The target is an IPExxxVDY family protein from Cytophagales, possibly a single domain of it. Its site combines strands carrying charged and aromatic side chains with neighbouring loops. The binder is a 94-residue minibinder.

Target sequence: MQQGKIRVAATIDNDGDCRLFLKVSKLDVKAECAFWGHPDQFKDYADALKSFPRSLSDCVVTELGEEQRGSCQPYLLLKASCYDDMGHTVLQVITNNNLPLPYAQRLEFCIEAEAASLNQLGVLLAHWDIEQTPEVVWEARIS

Starting binder: SEEEKEREEVAKNIAEAIKKAREKGYDFLIIPFVLNGKRYLSVINFDENGNPIPPTPVKDPEKLKRKIENVKKEAEKEGIKYIVIPLPGFKGLN

Predicted structure:
Amino acid sequence: MQQGKIRVAATIDNDGDCRLFLKVSKLDVKAECAFWGHPDQFKDYADALKSFPRSLSDCVVTELGEEQRGSCQPYLLLKASCYDDMGHTVLQVITNNNLPLPYAQRLEFCIEAEAASLNQLGVLLAHWDIEQTPEVVWEARIS
Amino acid sequence: SEEEKEREEVAKNIAEAIKKAREKGYDFLIIPFVLNGKRYLSVINFDENGNPIPPTPVKDPEKLKRKIENVKKEAEKEGIKYIVIPLPGFKGLN
Repeated sequence: MQQGKIRVAATIDNDGDCRLFLKVSKLDVKAECAFWGHPDQFKDYADALKSFPRSLSDCVVTELGEEQRGSCQPYLLLKASCYDDMGHTVLQVITNNNLPLPYAQRLEFCIEAEAASLNQLGVLLAHWDIEQTPEVVWEARIS
Repeated sequence: SEEEKEREEVAKNIAEAIKKAREKGYDFLIIPFVLNGKRYLSVINFDENGNPIPPTPVKDPEKLKRKIENVKKEAEKEGIKYIVIPLPGFKGLN
């Protein structure tokens, strides 16, 4: 049994700017990112996850930022896909802090999760009302 | 190109600021800077994974001050030692 977890938190400051905090983990591997965003940042990703996978080749991706060392702007990729011919599913995580050497850090890892668990992630993010619920927590289930 | 050279110089200055902050034992670094004529704010937390907050373009100096104060309050709430290091060429902090 692998333990995977996503925690997303958001705050809206006095200027109306939405700041997003993401923590993603699998066992001892932990990634943290912070982004400026919008209250509906994950809406399209969430809607696609609710029906994932539609086929063995289905792929649901959200990306924030770009990979560019020295930009100091973080990069995040969350990608759901099938990893074998049996239709077993996985969530791929990539983070990059885009800091210059020697402070650069790039992480890539996978969270195994059954399709129904990824569908639930979609439901949680789609129904997330940042002003009423400042944090969403999802834990991966394999079966 | 001149933009690529400016980005490289900013990256070098950020690396130096990080080095200075870590040598002095700060866990949280707040970096206002200028790139391509625009003001930005970068925030780096050293305690866990050195995760930057994306640089924010800021036209209004008062909005920049408020954003810096908000980040300071977050660090103070968590008991985190922080330092503000404006990069060379940045003006408007007092």

At the start, binder helix 1 rests against target loop residues C72, P100 and Y103. Strand 3 and the following loop reach target W36, while helix 2 faces target D13, D15, D17 and R19. All structures and outcomes here are predictions, with no measurements behind them. Each variant is made from the current lead, initially the starting binder, and compared with it.

Q: Binder E48 sits in a loop near like-charged target E32, and E74 in helix 2 salt-bridges target R19. Do E48->Y and E74->F reduce predicted binding?

A: Yes, greatly. No reliable pose emerges. The lost bridge or either bulky ring could be responsible.

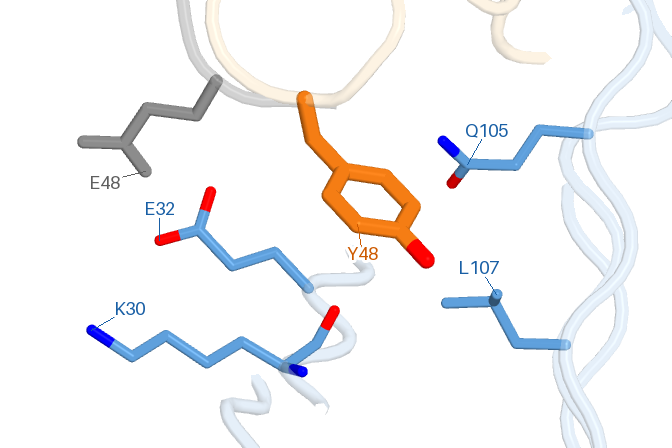
E48->Y laid onto the earlier pose, with the old side chain gray, the new one orange, and target residues including E32 and Q105 blue. Dashes in these pictures mark polar contacts in a single prediction; the discussion ignores those that don't recur across predictions.

Q: In helix 2, binder R66 and E74 salt-bridge target D15 and R19. Is predicted binding lower or higher after R66->Y and E74->Y?

A: Lower. The pose is uncertain, but neutral tyrosines cannot replace either charge pair, which may explain the drop.

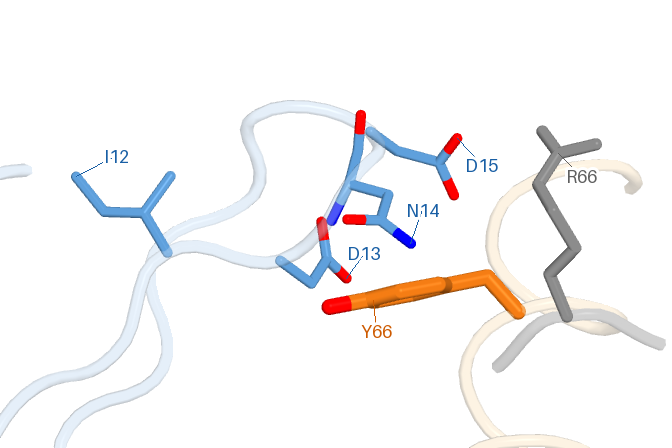
R66->Y laid onto the earlier pose near target D13 and D15.

Q: Binder P52 in strand 3 nestles against target C72, N97 and L99, while E74 pairs with target R19. How do P52->T and E74->P affect the modelled bound state?

A: It is strongly destabilised, with no dependable pose. Proline may disrupt helix 2, though the edits cannot be separated.

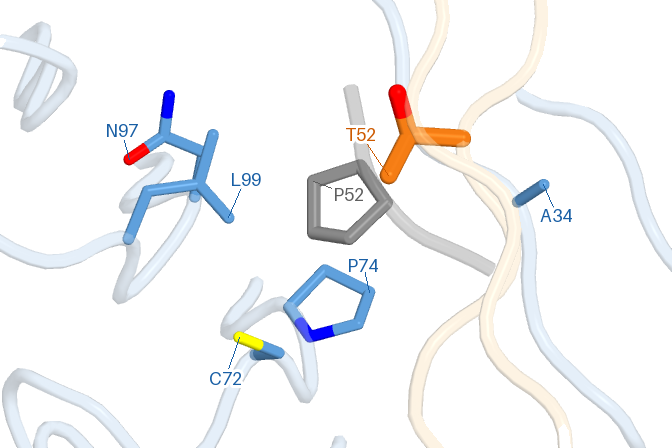
P52->T laid onto the earlier pose near target C72, N97 and L99.

Q: Binder K19 in helix 1 makes a backbone hydrogen bond to target Y103, and V71 in helix 2 grazes target R19. Do K19->A and V71->T reduce predicted binding?

A: Yes, they do. The binder's placement is uncertain, and since alanine retains the backbone groups, the old contacts offer no clear explanation.

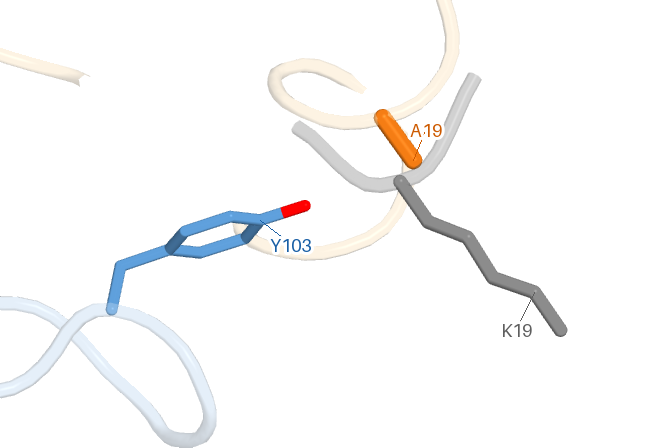
K19->A beside target Y103.

Q: Binder I53 in strand 3 leans on target W36. Is predicted binding lower or higher after I53->P?

A: Much lower. No trustworthy pose results. Proline lacks a backbone NH and may distort the strand.

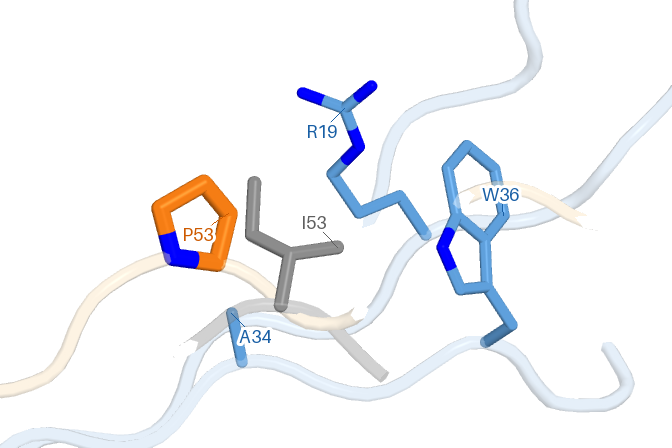
I53->P near target R19, A34 and W36.

Q: Binder loop residue P55 touches target Q73, and E74 bridges to target R19. How would you characterise the impact of P55->E and E74->A on the modelled bound state?

A: It is strongly stabilised, and this variant becomes the current lead. E55 salt-bridges target R19, touches A34 and hydrogen-bonds to W36. Binder A74 makes no lasting contact, while binder N45 gains a hydrogen bond to target R19. The loop may be a better place to engage that arginine, though this variant alone cannot apportion credit.

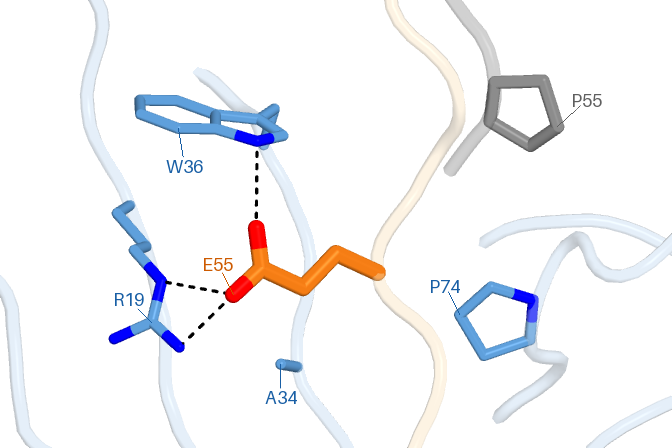
P55->E near target R19, A34 and W36, with the old binder laid onto the new pose.

Q: Binder N70 in helix 2 brushes target D15. Does N70->E reduce predicted binding?

A: No, it holds, and the current lead stays. E70 lies near like-charged target D13 and D15, so the contacts do not explain this tolerance.

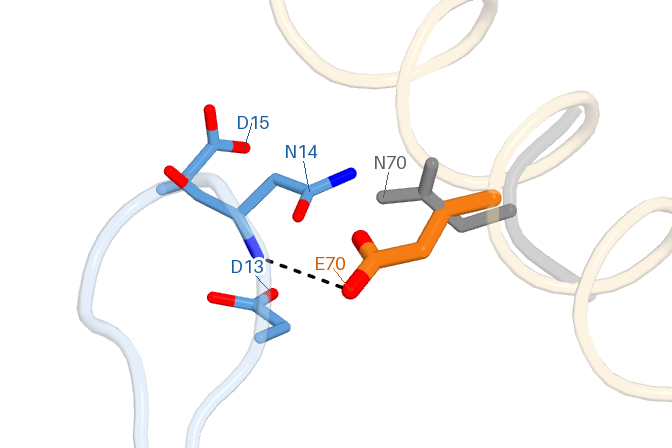
N70->E beside target D13 and D15.

Q: Binder loop residue E55 engages target R19, A34 and W36. Is predicted binding lower or higher after E55->P?

A: Much lower, with no reliable pose. This restores proline while keeping A74, so E74->A alone cannot account for the earlier gain. A polar side chain at position 55 appears important.

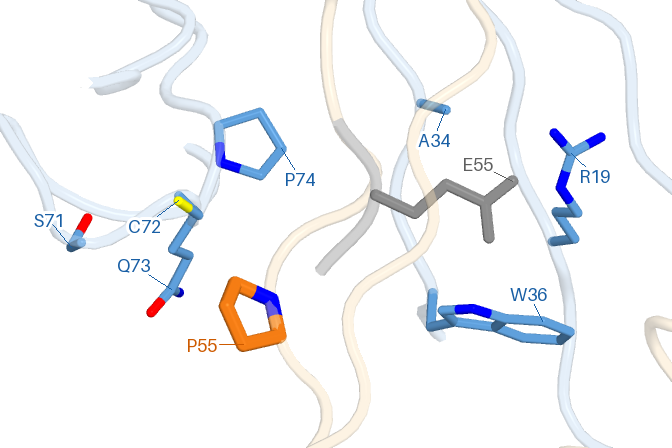
E55->P laid onto the earlier pose near target R19, W36 and Q73.

Q: Binder loop residue P57 rests on target Q73. What does P57->I do to the modelled bound state?

A: It stabilises it, and the edit joins the current lead. I57 still touches Q73 and adds a backbone hydrogen bond to it. Freeing the backbone from proline's ring plausibly outweighs the contacts lost between binder N45 and target R19, and binder P54 and target P74.

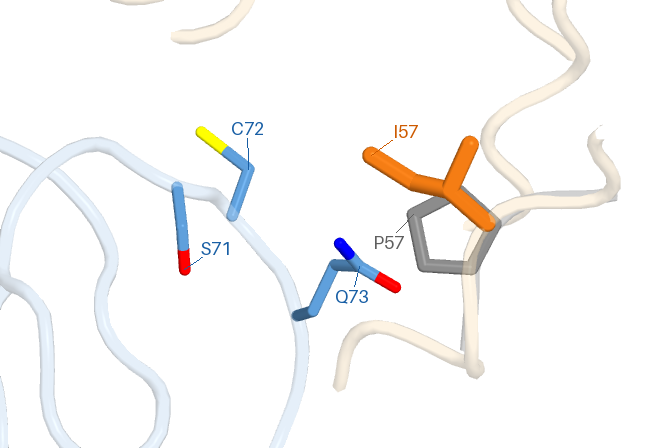
P57->I beside target S71, C72 and Q73.

Q: Binder E55 salt-bridges target R19 and hydrogen-bonds to target W36. Does the loop edit E55->T reduce predicted binding?

A: No, it increases it, and the edit is kept. T55 hydrogen-bonds to target R19 and fits against R19, A34, F35 and W36. Binder F28 and N45 now engage R19, and binder T56 trades packing on W36 for a backbone hydrogen bond, although binder K67 loses its bridge to target D13. A compact polar residue may seat the loop better than a long charged one.

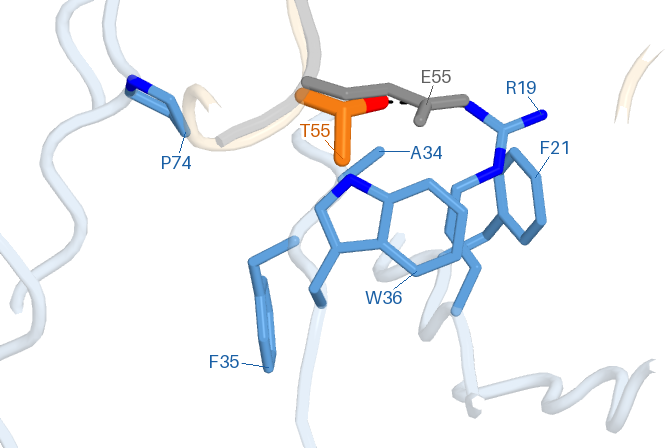
E55->T among target R19, A34, F35 and W36.

Q: Binder D47 in strand 2 lies near like-charged target E32. Is predicted binding lower or higher after D47->W?

A: Much lower. W47 finds no stable partner, binder F28 leaves target R19, and binder T56 loses its backbone bond to target W36. The bulky ring may shift the interface, outweighing any relief from repulsion.

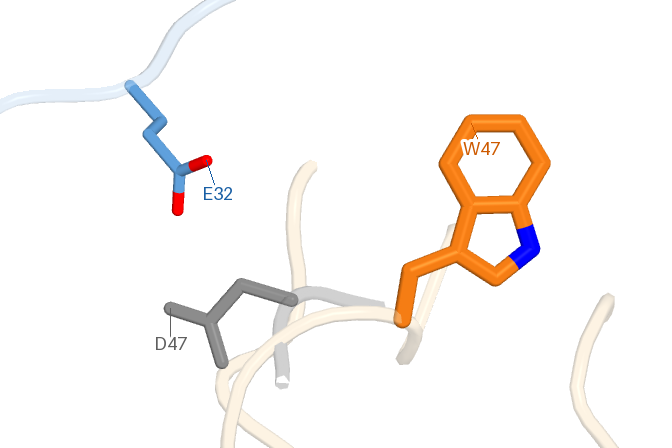
D47->W near target E32.

Q: Binder V43 in strand 2 touches target R19, while K67 in helix 2 salt-bridges target D17 and lies against W36. How do V43->M and K67->E affect the modelled bound state?

A: It is destabilised. Both new residues touch target W36, but E67 faces acidic D13, D15 and D17, and binder T56 loses its backbone bond to W36. Repulsion is a likely contributor, though methionine may share the blame.

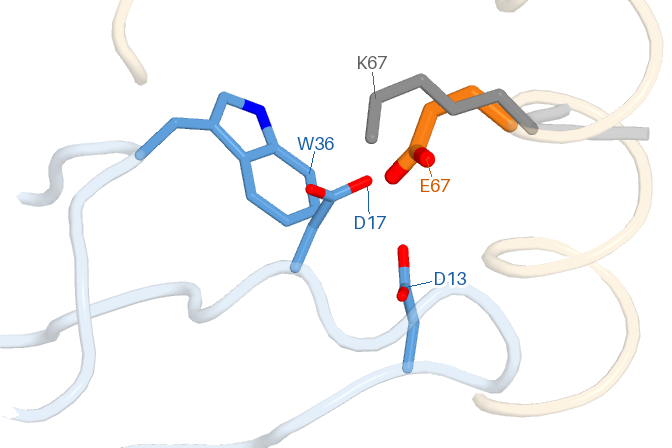
K67->E near target D13, D17 and W36.

Q: Binder R22 in helix 1 contacts target Y103. Binder loop residue T56 touches target F35 and P74 and hydrogen-bonds to W36. Do R22->L and T56->G reduce predicted binding?

A: Yes, they do. L22 keeps the Y103 contact, but G56 only skims the target, and binder I57 loses its backbone bond to target Q73. Glycine may loosen the loop, though its effect is not isolated.

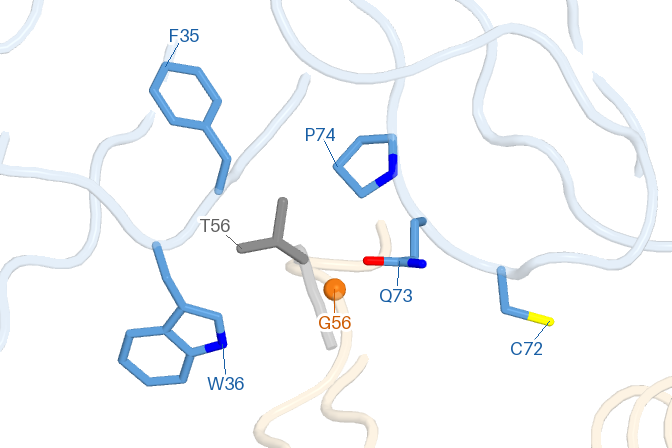
T56->G near target F35, W36, Q73 and P74.

Q: Binder P52 in strand 3 now sits against target L99 and Y103, and V71 in helix 2 against target W36. Is predicted binding lower or higher after P52->V and V71->I?

A: Much lower. V52 keeps both partners and adds a backbone hydrogen bond to target N97, but I71 has no persistent contact. Binder F28 and T56 also part from target R19 and F35, respectively, suggesting a poorer overall fit despite the new bond.

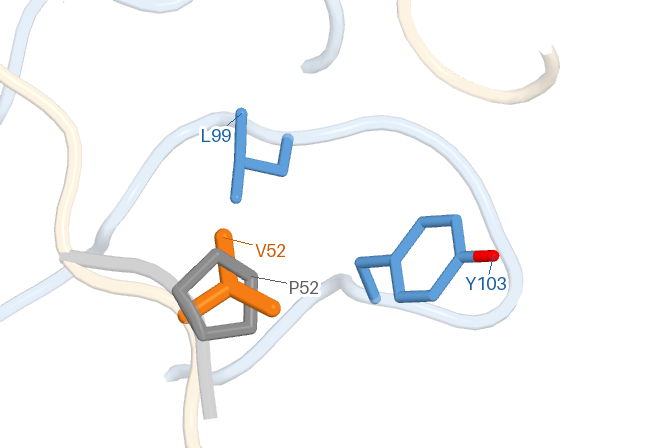
P52->V beside target L99 and Y103.

Q: Binder N51 in strand 3 just reaches target Q105. How would you characterise the impact of N51->R on the modelled bound state?

A: It is essentially unaltered, and the edit is not kept. R51 also only grazes Q105. Some contacts change elsewhere, but this position seems peripheral.

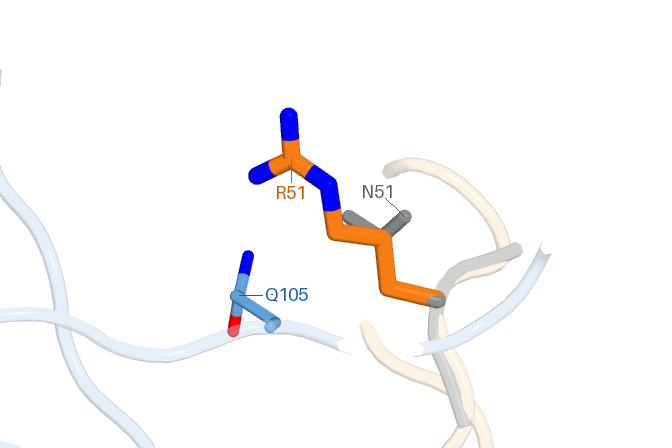
N51->R near target Q105.

Q: Binder A11 in helix 1 touches target G70, and R66 in helix 2 salt-bridges target D15. Do A11->N and R66->N reduce predicted binding?

A: Yes, they do. N11 meets target P100 instead, and N66 has no lasting partner. The missing bridge, a shifted helix 1 or both could be responsible.

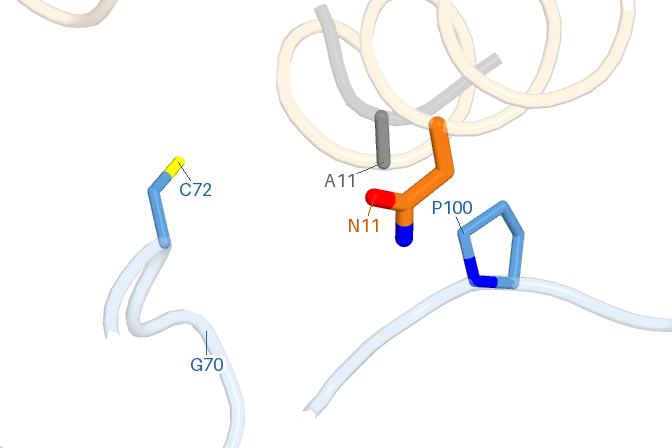
A11->N near target G70, C72 and P100.

The best design overall carries P55->T (by way of glutamate), P57->I and E74->A. It is predicted to bind far better than the start, with a confidently modelled interface.

Final binder: SEEEKEREEVAKNIAEAIKKAREKGYDFLIIPFVLNGKRYLSVINFDENGNPIPTTIVKDPEKLKRKIENVKKAAEKEGIKYIVIPLPGFKGLN

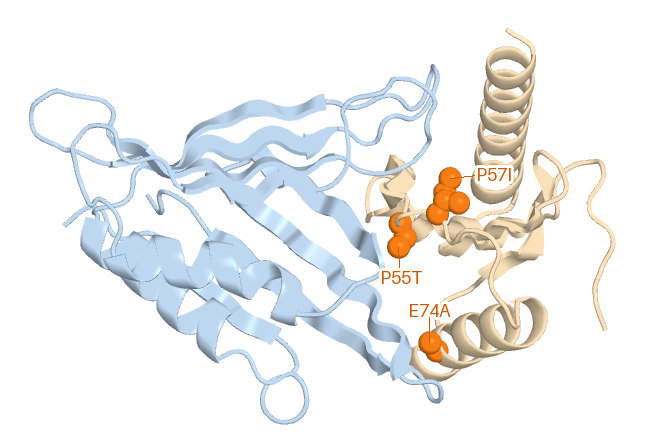
The final complex, with the target pale blue, the binder pale orange and side chains that differ from the start as orange spheres.

The predictions favor a binder loop fitted closely against target R19, F35, W36 and Q73. Binder position 55 does best with compact, polar threonine, T56 hydrogen-bonds with the target backbone, and isoleucine at 57 supplies both packing and a backbone bond. Around this loop, binder F28, V43 and N45 meet target R19, while nonpolar I18 and P52 cover target L99 and Y103. Positive side chains at binder 66 and 67 appear to suit target D15 and D17, though that evidence comes from paired edits.

The predictions argue against proline at binder 53 or 55 and tryptophan at 47. Less certainly, they also disfavor glycine at 56, an acid at 67, and changing P52 and V71 together.